# An antibody Fv against a Kutzneria DUF6292 protein

A phenylalanine on a loop of the target, a DUF6292 domain-containing protein from Kutzneria, lay against a cluster of light-chain side chains in the starting antibody Fv. Around it was a hydrophobic patch bordered by acidic loops. All structures and outcomes here were computed rather than measured, so every statement about binding is a prediction.

Target sequence: MNVDPDSLTARGLANYVVSVAAALRVPGHAVHHEVSELSSAYLALHRRSPVFPEMDLMLLWDERHGWSVALETAPADDPVVLAYLGGDVLAEADEVHRFVEDVIAGRCPGQPEAPTPLDHDQIEELVWRLAARAEDGLAA

Starting design: VH: QVQLQESGPGLVKPSQTLSLTCSFSGFSLSTSGVRVGWIRQPSGKGLEWLAHIKSNDDKYYNPSLKSRLTISKDTSKNQVSLKITSVTAADTAVYFCAHSEKGNPGYFYWGQGTLVTVSS VL: DIQMTQSTSSLSASVGDRVTITCRASQSISFYLNWYQQKPGKAVKLLIYYTLLLYSGVPSRFSGSGSGTDYTLTISSLQQEDFATYFCQQSRSDVYTFGQGTKLEIK

Here is the predicted structure of the unmutated complex.
């Protein structure tokens, strides 16, 4: 999404990512996000799945596909996504938490393939949904 | 939903250039990490990878065929094209295009294939 | 480039059998090994990616294993619909390569 970095939408994304990190007890220094043409977030989980016990997990988000859990492959290599959550790209923080815990337990939540990416109209809807989340500190 | 459809000439004479087009929907080559590739299968034979092109326009080719292959994309038309020069009977095959994206190693989505016959 | 070898071109088995198909890489591919199924006249289908991750809708009787250069596809209890040709493929490099295929036939 192409929005001003000082916009309500940008603040809304930051607030949303922080709420998910809090539910997962991920410290702030392990959380990164970016508002851009394809907005994204990254949370270093410092936890592992029994499926690949020698590799750390990361939690990823982007505006078109929503949340996914991936292996932290070497920097020169592509990441390998273990599962996409699917459904709403702004899934509730508790739903994201359960999804992550299922992957860590070695279960197979969500889906292996990337969800159908949001189209233009759905991205426009996402912009206002995120702007509404900026109001948490400004609510009347 | 991701869909891919191959189109080609059906019949090509030896020594000519074979041109193939993959038309697709459900993704864009402007999206970072997207790949579209070409694979062929001669009748009763295995799969042979030919090439793929990435959204950043990086191109990779089968080394044994590289001198004869050219892959290109038209992002606005949602198309990827492959040219094979100086064809012989050995190039007779079903040609598939396939899609992957960053985080999804391997080809998650395939076209149905198009038969190309090289015959005089 | 990285050569992929499926030493068995054809394998005969009966419904209910446990079937193992092997694949060897010419150098380590660090789990970037994918398995595909193809039935006559049908599209190629992904079964397993990154050595052991099942693609959507793939039955749990399919499993993968391996590391380094040696990789295996296992069908724990063969079903009628599993008679097909199986290909391994490495995606460690951006120059992809397929194995020759293993045709699984009714005994």

Numbering is sequential along each chain and follows no antibody scheme. Antibody residues are marked heavy or light. Each mutant was made from, and compared with, the best design so far, called the template.

## The heavy CDR3 edge and the target's Phe52 patch

Heavy Tyr109, which only grazed target Glu113, was changed to Leu. The mutant ranked lower and was set aside. It could not be placed reliably on the target, and the loss of so marginal a contact did not explain the result.

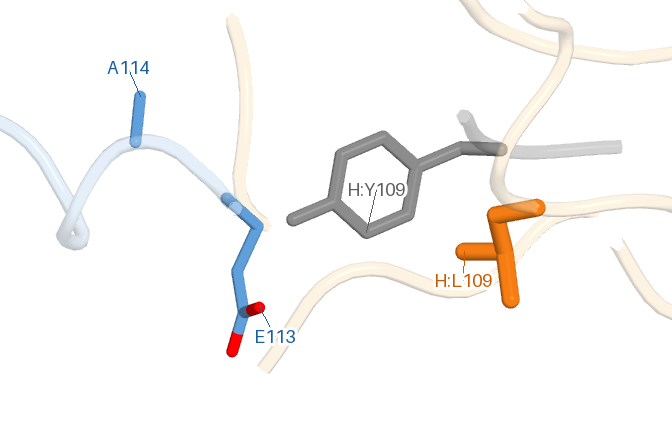
Heavy Tyr109 to Leu near target Glu113 and Ala114, with the old side chain gray, the new one orange and target residues blue. Only one of the repeated predictions is pictured each time, with dashes for its possible hydrogen bonds; only those that persist from model to model count as bonds in the text.

Light Tyr50 to Asp replaced a CDR2 ring that rested on target Phe52, Leu71 and Val80. The modelled interaction got far weaker, and no dependable pose emerged. A short, charged side chain was probably a poor match for this nonpolar surface.

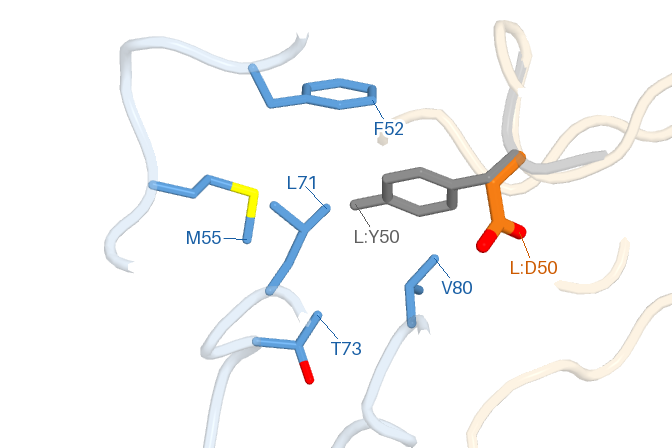
Light Tyr50 to Asp, laid onto the template's pose, with target Phe52, Leu71 and Val80.

In CDR1, light Phe31 lay against target Phe52 and was changed to Met. This mutant ranked higher and became the template. Met only brushed Phe52, and heavy Pro105 lost its contact with target Val80, so the contacts offered no clear reason for the gain.

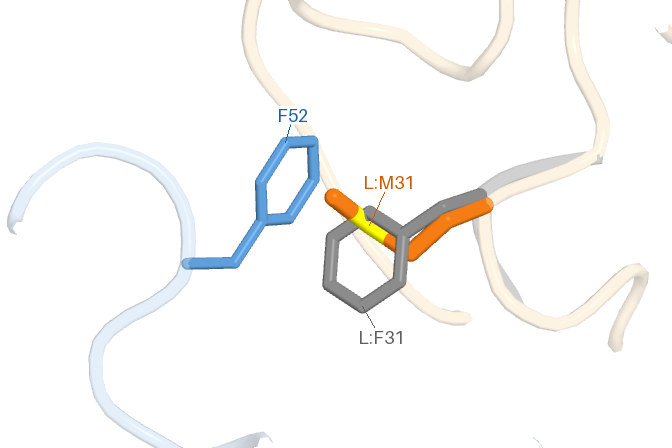
Light Phe31 to Met beside target Phe52.

Light Tyr50, still on target Phe52, Leu71 and Val80, was changed to His. The result was far inferior by the score, with no trustworthy placement. Although His is aromatic, its smaller, more polar ring may have covered the patch poorly.

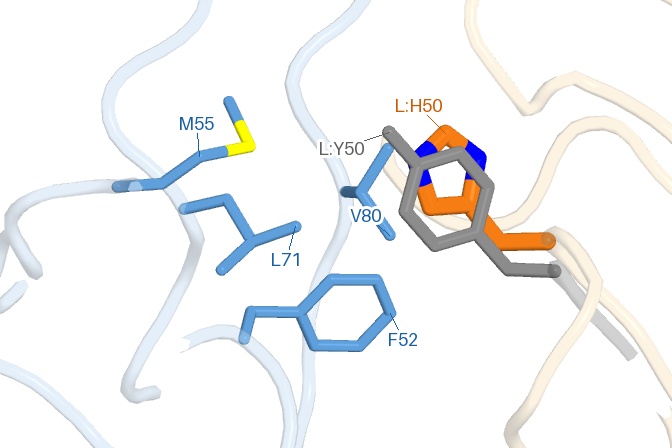
Light Tyr50 to His with target Phe52, Met55, Leu71 and Val80.

Light Tyr50 to Phe removed just the hydroxyl from the ring facing those same residues. The mutant ranked about level, and the template kept Tyr. Phe held the same contacts and also reached target Met55, while heavy Lys102 settled against target Asp78. This suggested that the six-membered ring mattered and the hydroxyl was dispensable.

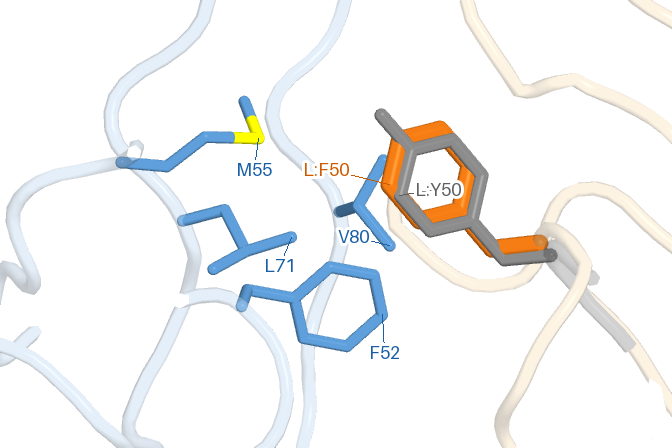
Light Tyr50 to Phe with target Phe52, Met55, Leu71 and Val80.

## Light CDR2 and the heavy CDR3 loop

Light Leu52, which leaned on target Val51 and Phe52, was changed to Arg. The change was predicted to be advantageous and joined light Met31 in the template. Arg stayed against Phe52, hydrogen-bonded to the Val51 backbone and formed a salt bridge with target Glu54. Elsewhere, heavy Pro105 regained target Val80, and light Tyr49 bonded to the backbone of target Val81. Arg probably suited this border because its long stem preserved the packing while its charged tip reached polar partners.

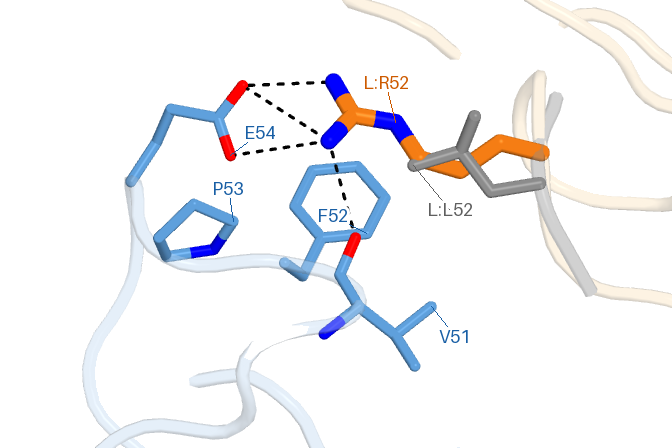
Light Leu52 to Arg with target Val51, Phe52, Pro53 and Glu54.

Its neighbour, light Leu53, touched target Phe52 and Leu82 and was changed to Ile. The mutant ranked far lower. Ile met both residues too, but light Ser56 lost its hydrogen bond to target Glu113. Branching closer to the backbone may have disturbed the loop, though the contacts hardly accounted for so large a drop.

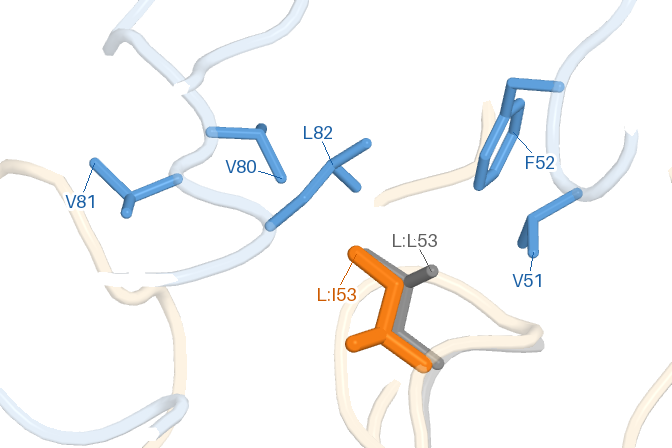
Light Leu53 to Ile with target Phe52, Val80 and Leu82.

Heavy Lys102 to Tyr altered a CDR3 residue in only faint contact with target Asp78 and Pro79. It was predicted to be tolerated, without a clear gain, so Lys stayed. The new ring rested on Pro79, a contact that apparently added little.

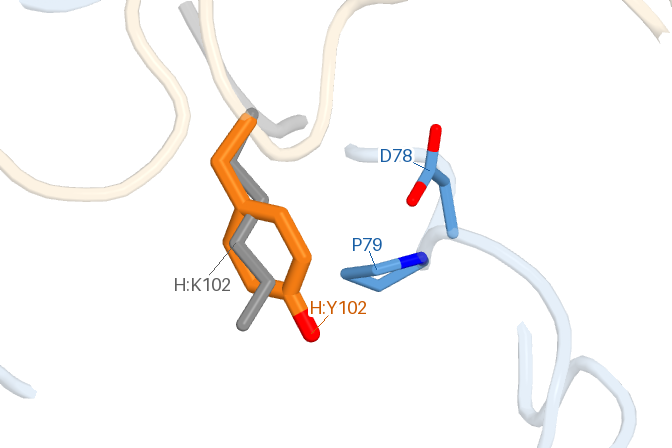
Heavy Lys102 to Tyr beside target Asp78 and Pro79.

Light Leu53, against target Phe52 and Leu82, was next changed to Tyr. The modelled interaction became much weaker, and the pose was uncertain. Together with the Ile mutant, this suggested a space fitted to the shape of Leu, with little allowance for extra bulk or different branching.

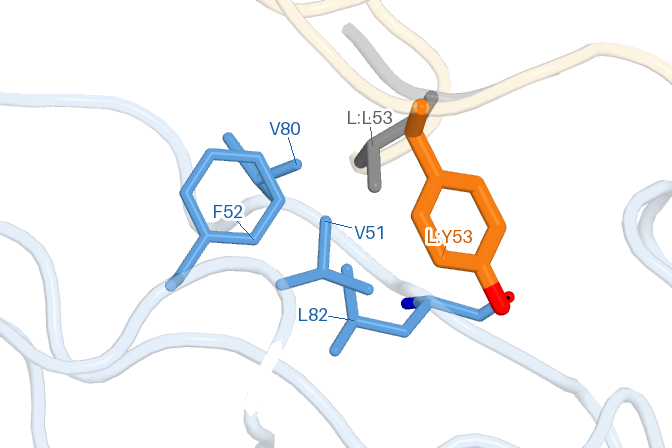
Light Leu53 to Tyr with target Val51, Phe52, Val80 and Leu82.

Heavy Gly103, whose backbone hydrogen-bonded to that of target Val81, was changed to Trp. This mutant was inferior by the score. Trp lay on target Pro79 and Val81, but the backbone bond was gone. Gly probably allowed a close approach of the two main chains that the added packing could not make up for.

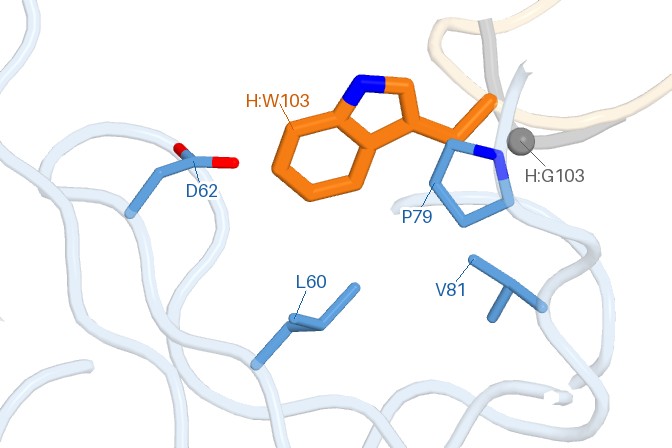
Heavy Gly103 to Trp with target Leu60, Asp62, Pro79 and Val81.

## The acidic rim and the target's Pro112 loop

Light Tyr55, which skimmed target Pro112 and Glu113, was changed to Arg. The modelled interaction got stronger, and the change was carried forward alongside light Met31 and Arg52. Arg55 formed a salt bridge with Glu113, while light Ser56 gained a backbone hydrogen bond to that glutamate and gave up its packing on Pro112. Trading a glancing contact for a charge pair was the likely benefit.

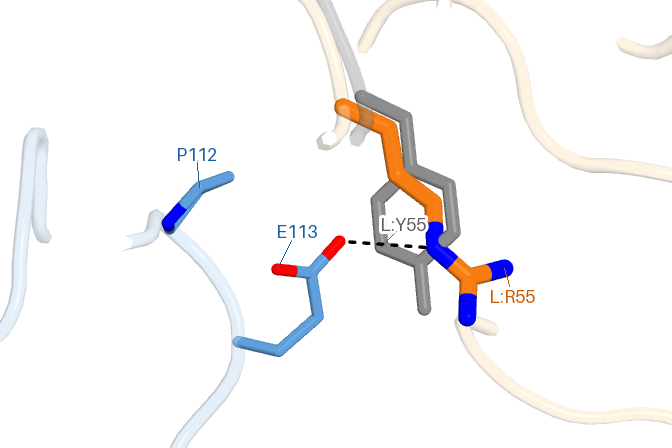
Light Tyr55 to Arg beside target Pro112 and Glu113.

Light Arg52 to Asn replaced the side chain that engaged target Phe52, Glu54 and the Val51 backbone. The change was predicted to be severely damaging, and it gave no reliable pose. Asn is neutral and short, so it probably supplied neither the salt bridge of Arg nor the nonpolar contact that Arg and Leu shared.

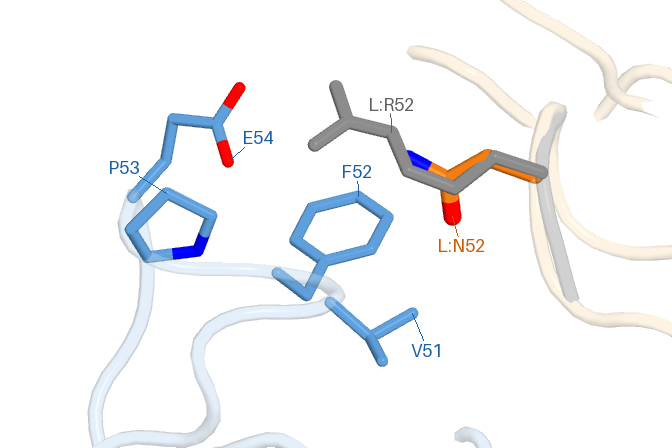
Light Arg52 to Asn, laid onto the template's pose, with target Val51, Phe52 and Glu54.

Heavy Glu101, hydrogen-bonded to target His65, was shortened to Asp. The score was essentially unchanged, and the template retained Glu. Asp lost the bond and touched target Ala114 instead, while light Arg55 added packing against target Glu113. Either the His65 bond was worth little or the new contacts offset its loss.

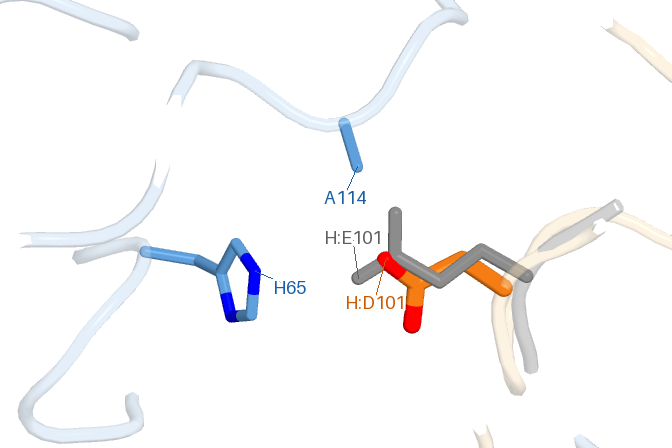
Heavy Glu101 to Asp with target His65 and Ala114.

Heavy Asn104, which hydrogen-bonded to the backbone of target Pro112, was changed to His. The mutant ranked lower. His kept that bond and added contacts with target Tyr84, Glu113 and Ala114, but heavy Glu101 lost its bond to target His65. The Asp mutant had shed that bond at no evident cost, so crowding by the larger ring may have contributed here.

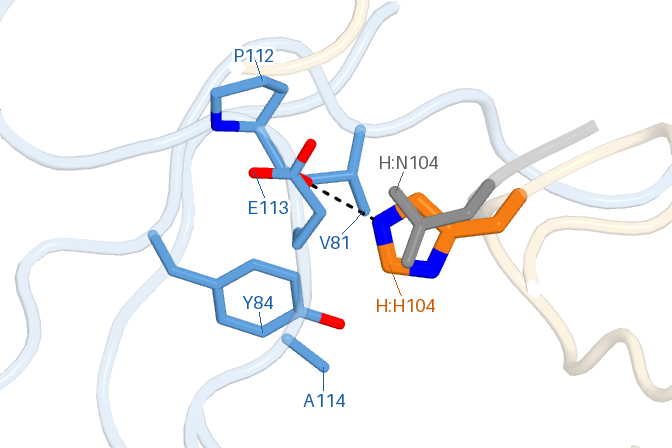
Heavy Asn104 to His with target Tyr84, Pro112, Glu113 and Ala114.

## Around the target's Val80

Light Tyr49, a framework residue that lay on target Val80 and Pro112 and bonded to the Val81 backbone, was changed to Arg. The modelled interaction got weaker. Arg kept the hydrogen bond but lost both packing contacts. Light Leu53 picked up target Phe52 and light Ser56 picked up Pro112, while the bonds from heavy Glu101 to target His65 and from the Ser56 side chain to target Glu113 disappeared. A flat ring seemed better suited than a charged chain to spanning these nonpolar residues.

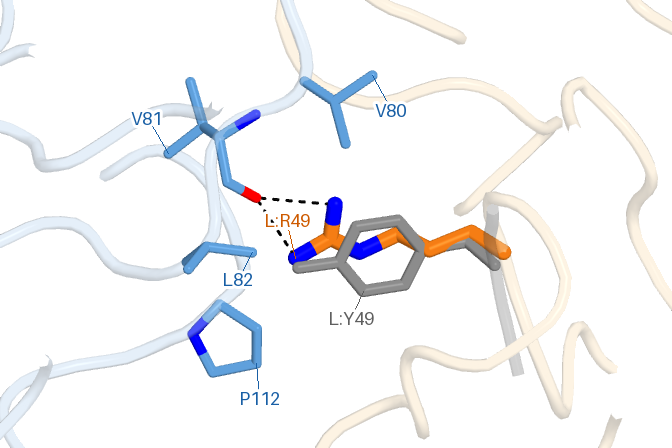
Light Tyr49 to Arg with target Val80, Val81, Leu82 and Pro112.

Light Tyr50 to Leu put an aliphatic side chain in place of the ring on target Phe52, Leu71 and Val80. The mutant ranked far lower and could not be positioned with confidence. Given the Asp, His and Phe mutants, hydrophobicity alone appeared insufficient without a broad aromatic face.

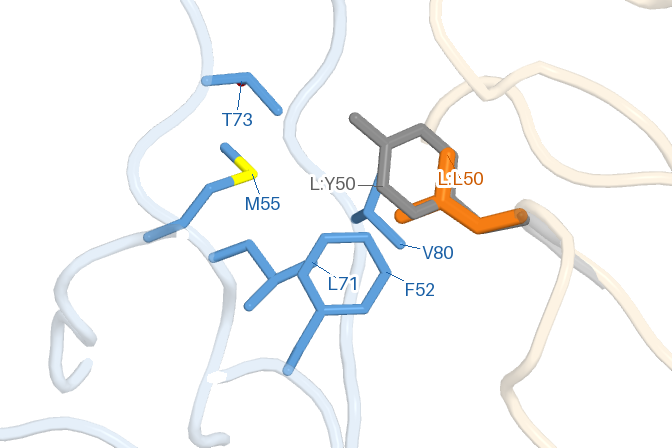
Light Tyr50 to Leu, laid onto the template's pose, with target Phe52, Leu71 and Val80.

Heavy Pro105, which sat against target Val80, was changed to Leu. This mutant was far inferior by the score. Leu still touched Val80, but the antibody shifted on the target. Heavy Glu101 lost its bond to target His65, heavy Lys102 left target Pro79, and heavy Gly103 lost its backbone bond to target Val81. The rigid proline had probably held CDR3 in the shape those contacts required.

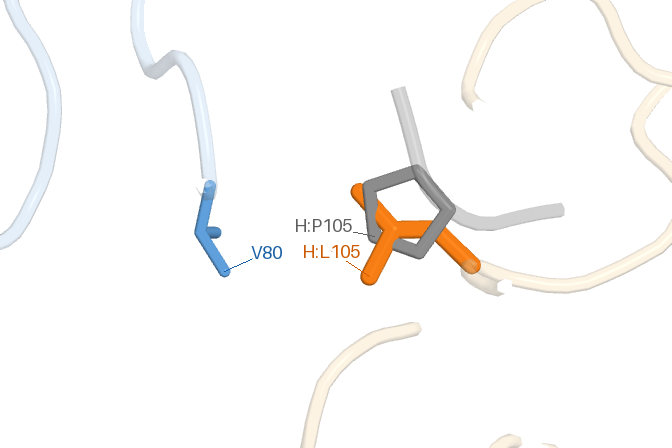
Heavy Pro105 to Leu beside target Val80.

## The whole interface

The best design carried three changes: light Phe31 to Met, light Leu52 to Arg and light Tyr55 to Arg. It ranked far higher than the start, and its interface was predicted with confidence.

Final design: VH: QVQLQESGPGLVKPSQTLSLTCSFSGFSLSTSGVRVGWIRQPSGKGLEWLAHIKSNDDKYYNPSLKSRLTISKDTSKNQVSLKITSVTAADTAVYFCAHSEKGNPGYFYWGQGTLVTVSS VL: DIQMTQSTSSLSASVGDRVTITCRASQSISMYLNWYQQKPGKAVKLLIYYTRLLRSGVPSRFSGSGSGTDYTLTISSLQQEDFATYFCQQSRSDVYTFGQGTKLEIK

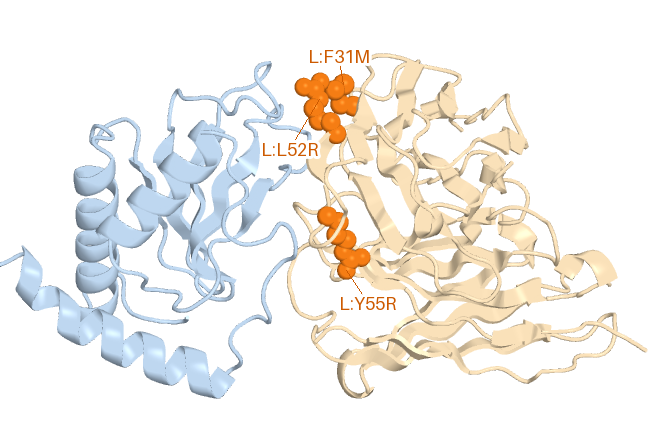
The final complex, with the target pale blue, the antibody pale orange and the side chains that differ from the start as orange spheres.

On the hydrophobic patch, the predictions favored closely fitted side chains: Tyr or Phe at light 50 over target Phe52, Leu71 and Val80, Leu at light 53 on target Leu82, and Tyr at light 49 across target Val80 and Pro112. Met was preferred to Phe at light 31, for unclear reasons.

At the rim, they favored long, positive side chains facing acids, with light Arg52 reaching target Glu54 and light Arg55 reaching target Glu113. Heavy Arg35 and light Arg92 made similar pairs with target Asp78 and Asp77, respectively, though neither was varied. In heavy CDR3, they favored compact Gly103 and Asn104 for bonding to the target's backbone, Pro105 on target Val80, and Tyr over Leu at 109. Heavy 101 and 102 each accepted the one alternative tried.

The changes to avoid, by these predictions, were charge or loss of the six-membered ring at light 49 and 50, a short polar residue at light 52, a different shape at light 53, and added bulk at heavy 103 to 105, even where it brought new contacts.